Researcher: The target is ribosomal RNA small subunit methyltransferase H, from the Bacteroidota/Chlorobiota group: MTNNNSYHEPIMLSECINGLKINPTGTYVDVTFGGGGHSRAIYEKLDSQGQLIAFDHDKDAKENIWEASNFKLIESNFQYIKNHLKFLEINYVDGIIADLGVSSHQLNEKKRGFSIRYESKLDMRMNQNSETSAENIINDYNDIDLLKIFQNYGEIFNAKKLVDKIQSARESKRIQTTKELLDIIKHCAPKNKEYKYFAKVFQALRIETNNELIALENLLYQCEQVMKKGGRLVVISYHSLEDRLIKNYMKRGSISGEIKKDFFGNILKPFKEINRKPLKASEEELKKNNRSRSAKLRIAERNG

The starting design is a 76-residue minibinder: MKKYTFEEAIDIFYELGKKQLKKDGIKTKKSRLSIALFRASLYADSGGVLSKKEIKNYKKTLKIFEKEEDSEVEIP

Predicted starting complex, target first:
């Protein structure tokens, strides 16, 4: 078993495992295998009748698997959970865990474009087989679509000025690296807050490149369809936009927050919130793991 | 799009399904149709990767496979 430092320790491990209320004979899914920390802790609670199915589209995740007849890692996007479970003849699962956001492995990759700190190709694809990179978004999207992603995903206060600068620059030369992009947009940033501005721009590009919000919506819908009554959904998010969508879904039954009611006025929703406020990492974990600073944990239970 | 007979389309999706299952580490004795259905379902549910027109076409293909309907199938 390798002591691989490419993957960080699992975030809020105890809280996640407690939230799942693991039944040793149950079926559990980890949709974000990564370093395998959450998965391994789940597996340690299972007996020979239980099973664990993990998903990760990153080929490097295979470095963290172990041999067991009741454990599988599927190299696939988590939007295909229902398809794989149906094929494996698994009708319902007892719990699902999702640790959303950019894995620490991908942040350490200098050539993948995720970090403001390193000059690299403007890529940001978590799935390198995907057709659309951050470079394609910056150079090939029209102004209206760029404005939408910077306003909606980046919450950029001067998104029109930002888009105008990008448009002007890309007419002269295709923008291909993170440094080129930063040089173009640096004058759009407020004085003394450049890093925060750049982070929001990169966040917007990352979300669009990976269809993160569409994928999240699809994940939540599939969980609704494959989870057993009383089953536990445990989700860790790392920015306010993700958390808001998860909160809306768990509390109101839709990511938009729209409420539907039956004839008796009861809210029609597939889940019941276990915690109304997101759980945050303990002070002890915050000292040991910087990634945990923005982590928010929500737990819900599948209604019957 | 190119038109295929039902049996030709099943063969295409079966071969693609075998490759996907090997990649995923899944060993199975399931039928040719079951494996083809699996692969077609992945295409039909590929929101964000395929165009809306392609997804609609693969959803139609999936229904043909599910009903074992001997009909022509269009594959991009």
């Amino acid at each position: 078993m390798t002591n691989n430092n490419s993957y960080h320790e699992p975030i809020m491990l105890s809280e996640c495992i407690n939230g799942l209320k693991i039944n040793p004979t149950g079926t559990y899914v980890d949709v974000t295998f990564g370093g395998g920390g959450h998965s391994r802790a789940i597996y340690e609670k299972l007996d020979s009748q239980g099973q664990l199915i993990a998903f990760d589209h990153d080929k490097d995740a295979k470095e963290n698997i172990w041999e067991a007849s009741n454990f599988k890692l599927i190299e696939s996007n988590f939007q295909y959970i229902k398809n794989h479970l149906k094929f494996l003849e698994i009708n319902y699962v007892d719990g699902i865990i999702a640790d959303l956001g950019v894995s620490s492995h991908q942040l350490n990759e200098k050539k993948r474009g995720f970090s403001i700190r390193y000059e690299s190709k403007l890529d940001m694809r978590m799935n390198q087989n995907s057709e659309t990179s951050a470079e394609n978004i910056i150079n090939d999207y029209n102004d209206i679509d760029l404005l939408k992603i910077f306003q909606n995903y980046g919450e950029i206060f001067n998104a029109k000025k930002l888009v105008d600068k990008i448009q002007s620059a890309r007419e002269s030369k295709r923008i291909q690296t993170t440094k080129e992009l930063l040089d173009i947009i640096k004058h759009c940033a407020p004085k003394n807050k450049e890093y925060k501005y750049f982070a929001k721009v990169f966040q917007a590009l990352r979300i669009e490149t990976n269809n993160e919000l569409i994928a999240l919506e699809n994940l939540l819908y599939q969980c609704e369809q494959v989870m057993k009554k009383g089953g536990r959904l445990v989700v860790i998010s790392y920015h306010s936009l993700e958390d808001r969508l998860i909160k809306n879904y768990m509390k109101r039954g839709s990511i938009s927050g729209e409420i539907k009611k039956d004839f008796f006025g009861n809210i029609l929703k597939p889940f019941k919130e276990i915690n109304r406020k997101p759980l945050k990492a303990s002070e002890e974990e915050l000292k040991k793991n910087n990634r945990s600073r923005s982590a928010k944990l929500r737990i819900a239970e599948r209604n019957g | 799009m190119k038109k295929y007979t039902f049996e030709e389309a099943i063969d295409i999706f079966y071969e693609l399904g075998k490759k996907q299952l090997k990649k995923d580490g899944i060993k199975t004795k399931k039928s040719r149709l079951s494996i083809a259905l699996f692969r077609a379902s992945l295409y039909a549910d590929s929101g964000g990767v395929l165009s809306k027109k392609e997804i609609k076409n693969y959803k139609k293909t999936l229904k043909i496979f599910e009903k074992e309907e001997d009909s022509e199938v269009e594959i991009p």

Where does it sit?

Modeller: Against a target helix bearing N83, H84, F87 and L88, and the neighbouring strand and loops, which include I74, E75, Q79, Y80 and E89. The binder meets this surface with the end of helix 1, helix 2 and the loops after each. All the structures and outcomes here are computed predictions, with no experimental check.

Researcher: Say we engineer G25K into the binder. Gain, loss, or no real change in binding?

Modeller: A predicted loss, so the starting design remains the running best. G25, in the loop after helix 1, only grazes the target's K72, and with lysine the binder cannot be placed reliably. The loop may need glycine's flexibility, or the new charge may be unwelcome near K72.

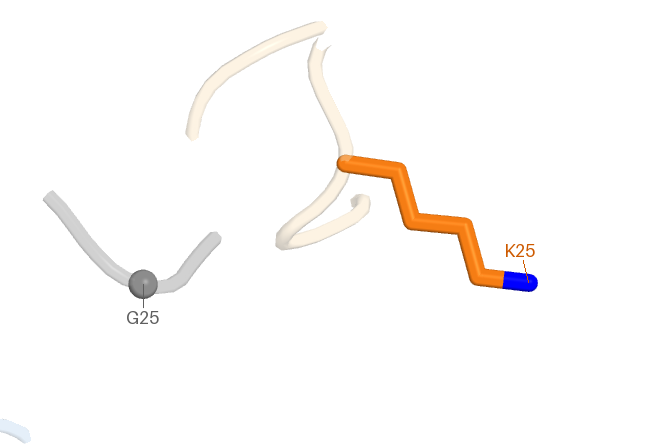
G25K overlaid on the earlier pose, with the old residue gray and the new orange; target residues would be blue, but none is near enough to draw. These views use one predicted model apiece and draw its polar contacts as dashes; the text counts only contacts that most of the models share.

Researcher: I'd welcome your opinion on whether F38L pushes affinity up or down.

Modeller: Down, by prediction, and it is dropped. F38 in helix 2 lies against the target's H84 and F87, while the leucine design has no dependable binding position. Leucine is still hydrophobic, so the broad, flat ring probably matters against these aromatic neighbours.

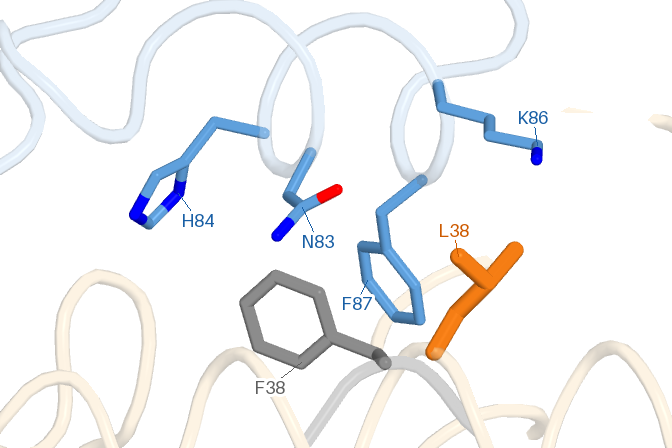
F38L with target residues N83, H84, K86 and F87.

Researcher: For S34F, which way does binding move, if at all?

Modeller: Downward: predicted binding deteriorates, and serine stays. S34 in helix 2 just brushes the target's F87. With phenylalanine the docking becomes uncertain, perhaps because this edge of the interface cannot accommodate so large a group.

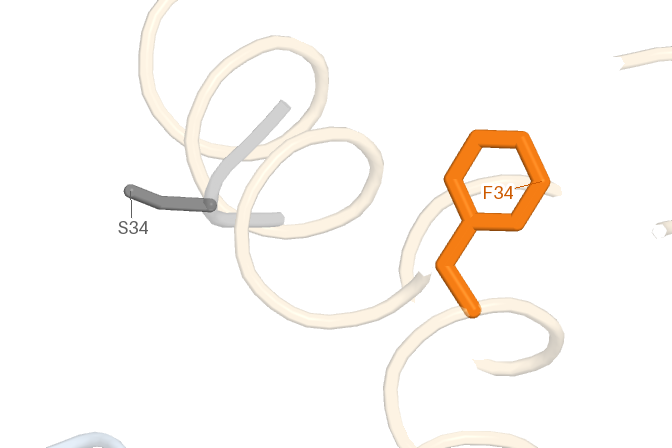
S34F overlaid on the earlier pose, with no target residue near enough to draw.

Researcher: Does K30F reduce binding to the target?

Modeller: Yes, it is predicted to, so we keep lysine. K30, in the loop before helix 2, rests against the target's F87 and forms a salt bridge with E89. The mutant yields no trustworthy complex. Lysine offers both a greasy stem and a charged tip, and phenylalanine could replace only the first.

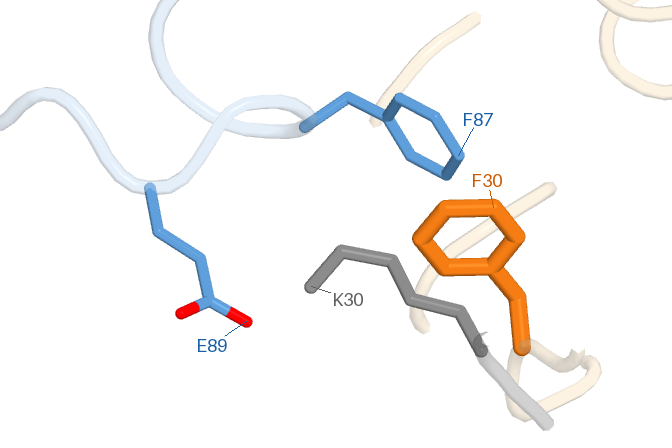
K30F overlaid on the earlier pose, with target residues F87 and E89.

Researcher: Does L37K improve binding?

Modeller: Yes, the predicted gain is large, and this becomes the running best. Neither leucine nor lysine at this helix 2 position keeps a contact with the target, so the contacts don't explain it. One possibility is that lysine suits an exposed face of the helix and favors the bound shape indirectly.

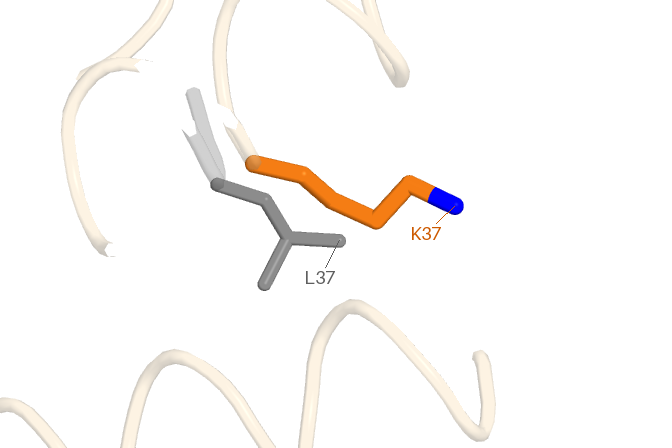
L37K, with no target residue near enough to draw.

Researcher: Say we add D45V. Gain, loss, or no real change?

Modeller: A large predicted loss, and it is discarded. In the running best, D45 at the end of helix 2 hydrogen bonds to the target's N83 and, through its backbone, to Q79. With valine no reliable arrangement emerges. Its side chain cannot hydrogen bond and its branching suits helices poorly, either of which could be responsible.

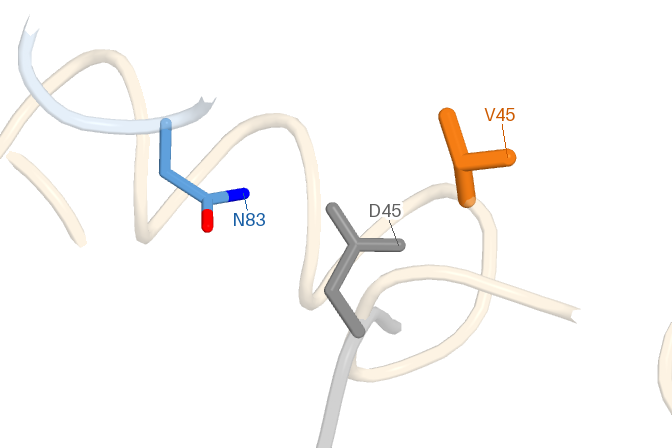
D45V overlaid on the earlier pose, with target residue N83.

Researcher: Would D24E push affinity up or down?

Modeller: Up, in the prediction, and it joins L37K in the running best. D24, at the end of helix 1, has a backbone-to-backbone hydrogen bond with the target's E75 and a hydrogen bond to H84. Glutamate keeps both, adds a hydrogen bond to S76, and nestles against I74, E75, S76 and H84. The extra methylene seems to give the same charge a better reach.

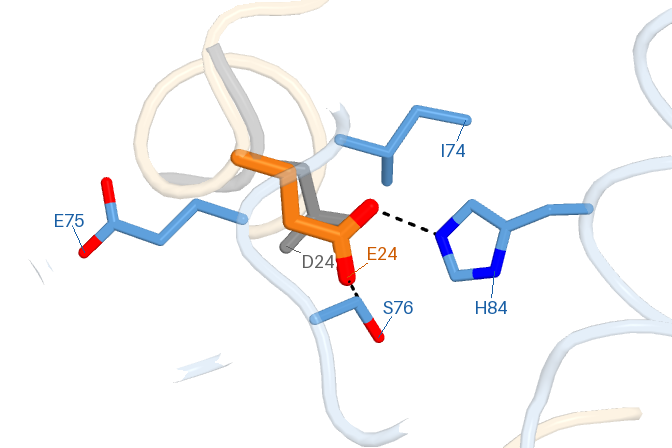
D24E with target residues I74, E75, S76 and H84.

Researcher: What is the direction of any change with F38Y?

Modeller: Downward: predicted binding deteriorates sharply, so phenylalanine stays. F38 now contacts the target's N83, H84 and F87. Tyrosine keeps H84 and F87 and even hydrogen bonds to H84, but loses N83. The salt bridge from E66, in the binder's helix 3, to the target's K86 also goes. Fitting the hydroxyl in may shift the binder at a cost the new bond cannot repay.

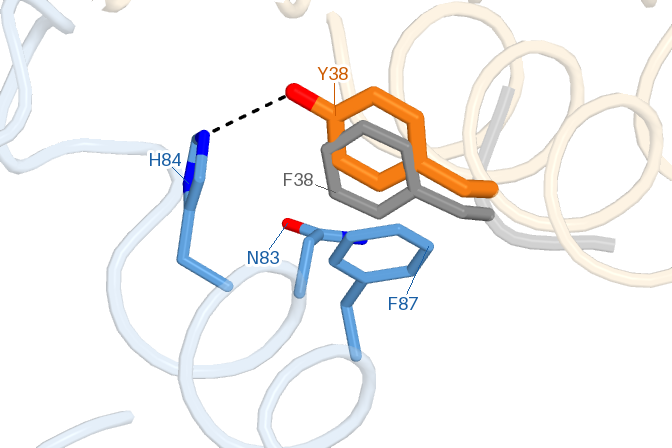
F38Y with target residues N83, H84 and F87.

Researcher: Does E7D reduce binding?

Modeller: No, predicted binding holds, and the running best is unchanged. Position 7 in helix 1 has no lasting contact with the target as either acid, so shortening the side chain presumably matters little here.

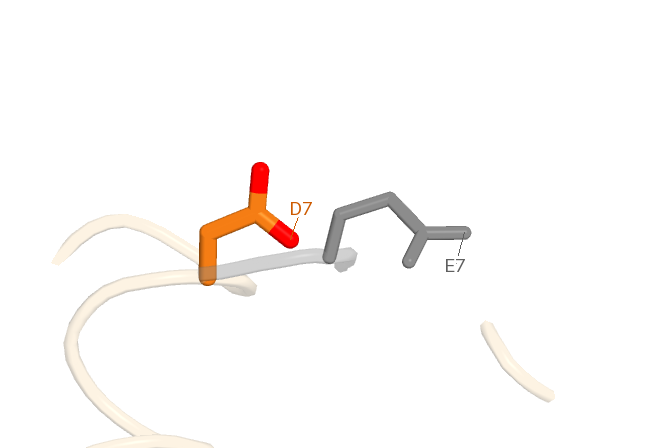
E7D, with no target residue near enough to draw.

Researcher: Does R39L/G48D improve binding?

Modeller: Yes, it is predicted to, and both mutations enter the running best. Position 39 in helix 2 stays out of regular contact before and after. In the following loop, G48 has no stable partner, whereas D48 hydrogen bonds to the target's Q79, whose amide suits a carboxylate. Meanwhile the binder's E24 stops resting on I74, and its L42 on N83. The new bond is a plausible source of the gain, but neither mutation appears alone, so the credit is unresolved.

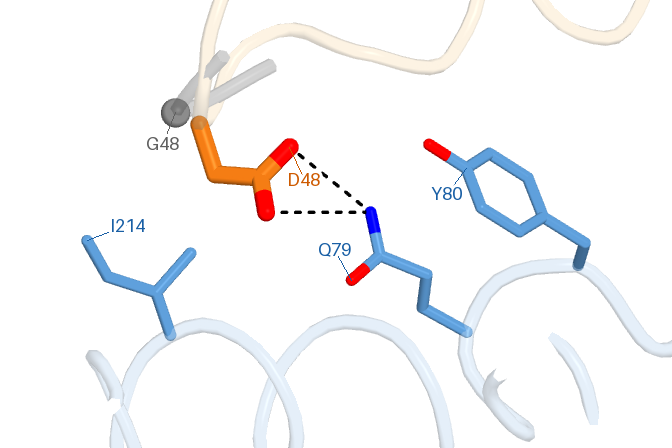
G48D with target residues Q79, Y80 and I214.

Researcher: Say we put in V73I. Gain, loss, or no real change?

Modeller: No real change is predicted, and valine stays. This position in the binder's second strand doesn't engage the target with either residue. Both are branched hydrophobics that suit a strand, which may be why the swap is tolerated.

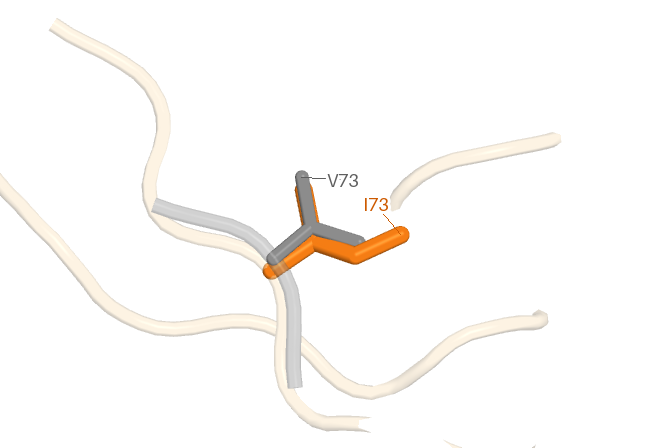
V73I, with no target residue near enough to draw.

Researcher: What is your opinion of S34I/F38I: affinity up or down?

Modeller: Far down, as modelled, and neither is kept. The binder gives up S34's light touch on the target's F87 and F38's ring against N83, H84 and F87, and its placement becomes unreliable. Losing the ring would fit the F38L result, but isoleucine at 34 could also contribute.

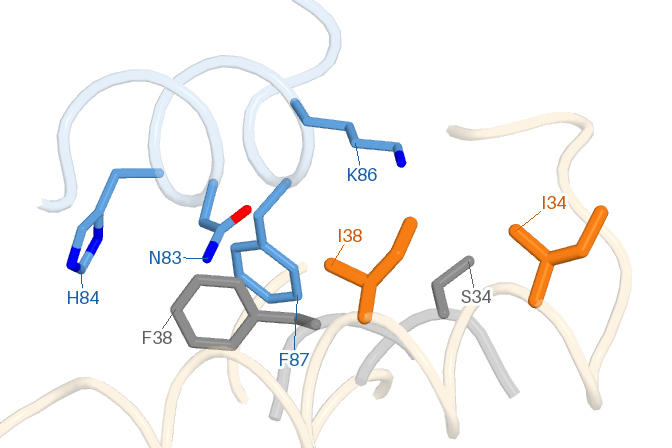
S34I/F38I with target residues N83, H84, K86 and F87.

Researcher: With R39L/G48D now in place, which way does F38Y move binding?

Modeller: Steeply downward in the prediction, so it is set aside again. Tyrosine still meets the target's H84 and F87 and loses N83, this time without a hydrogen bond to H84. The binder's E24 also loses its bond to S76. Taken together, the designs suggest that position 38 wants a flat ring with no polar tip.

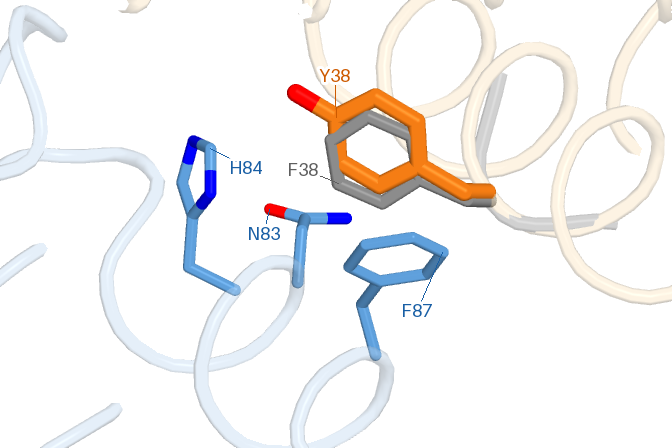
F38Y with target residues N83, H84 and F87.

Researcher: Does S34T reduce binding?

Modeller: No, binding is expected to hold, though the running best keeps serine. Threonine's extra methyl turns a glancing touch on the target's F87 into proper packing, with no clear benefit. Given S34F, the position seems to accept a small addition more readily than a bulky one.

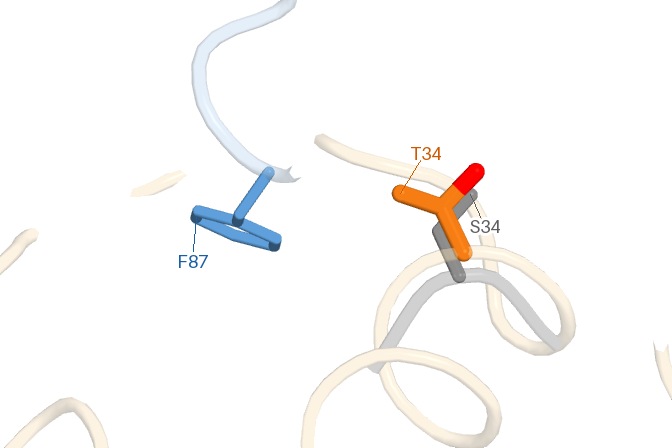
S34T with target residue F87.

Researcher: Does S34T/L50Y improve binding?

Modeller: No, it's predicted to be roughly neutral, and neither is carried forward. T34 again sits against the target's F87, while loop position 50 makes no persistent contact as leucine or tyrosine. The binder's K30 loses a hydrogen bond to the backbone of F87, apparently at little net cost. Since S34T alone is neutral too, L50Y seems to add little.

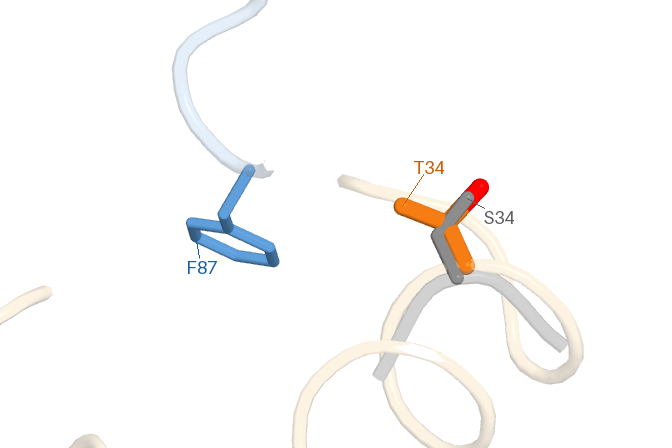
S34T, from the S34T/L50Y design, with target residue F87.

Researcher: Say we engineer in S41L. Gain, loss, or no real change?

Modeller: A large computed loss, so serine stays. S41 in helix 2 hydrogen bonds to the target's N83 through both its backbone and its side chain. The leucine design finds no convincing fit. It removes the hydroxyl and adds bulk where the chains come close, which probably disrupts the pairing with N83.

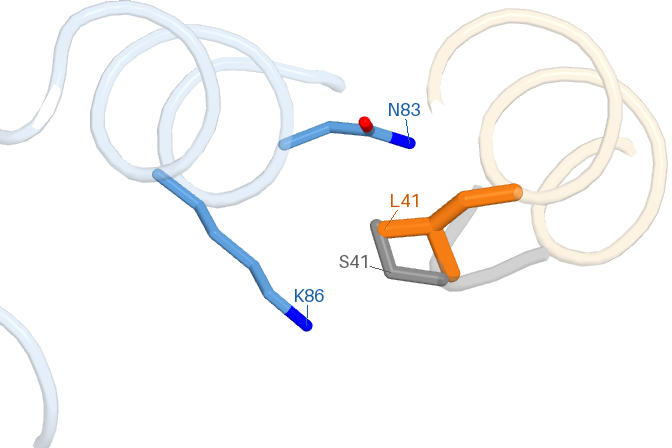
S41L with target residues N83 and K86.

Researcher: Would S46T push affinity up or down?

Modeller: Down by a wide predicted margin, and it is not adopted. At this position just after helix 2, serine and threonine both hydrogen bond to the target's Y80. With threonine, however, the binder's D48 loses its bond to Q79. The added methyl may reshape the loop, so even a mutation that keeps its own contact can disturb a neighbour's.

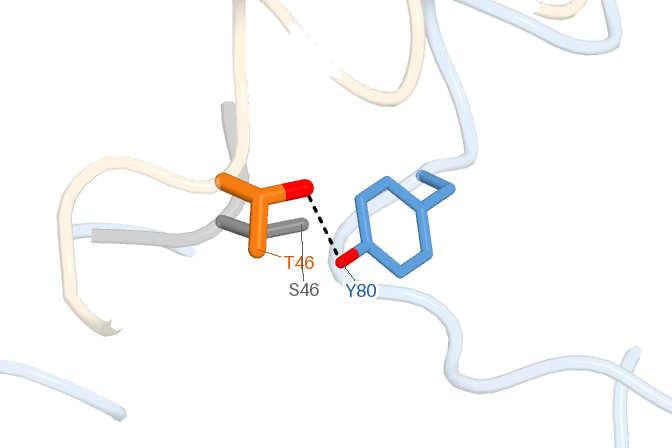
S46T with target residue Y80.

Researcher: Which design comes out best overall?

Modeller: The one carrying D24E/L37K/R39L/G48D, which has a confidently modelled interface and is predicted to bind far better than the start: MKKYTFEEAIDIFYELGKKQLKKEGIKTKKSRLSIAKFLASLYADSGDVLSKKEIKNYKKTLKIFEKEEDSEVEIP

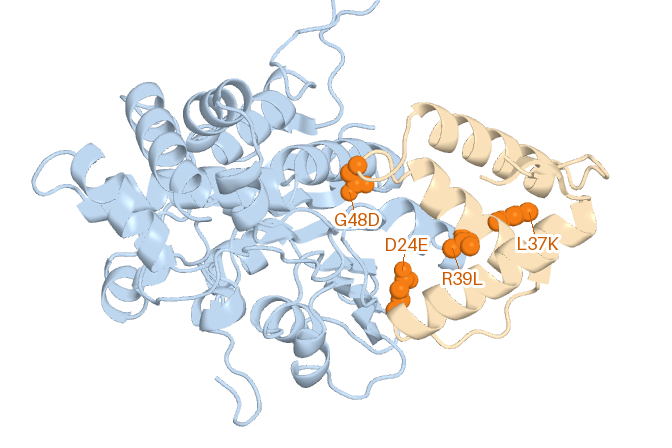
The final complex, with the target pale blue, the binder pale orange and the side chains that differ from the start as orange spheres.

Researcher: So what does this target want from a binder?

Modeller: The predictions favor a nonpolar core with well-fitted polar contacts around it. At the centre, they favor phenylalanine at binder position 38, against the target's N83, H84 and F87. The binder's L21, T28, K30 and I35 also gather around F87, while I26 meets I74 and L42 meets Y80, though of these only K30 is varied here.

Around that core, they favor glutamate at binder position 24 to reach the target's S76 and H84, and lysine at 30 to pair with E89. The binder's S41 and D45 supply compact polar partners for N83, S46 bonds to Y80, and E66 pairs with K86. D48 reaches Q79, although its predicted benefit is seen only together with L39. Lysine at 37 is strongly favored despite making no regular contact.

On the binder, the predictions argue against lysine in place of G25, a bulky ring at 34, leucine or tyrosine at 38, and even threonine at 46. They also disfavor trading the polar side chains at 30, 41 and 45 for hydrophobic ones.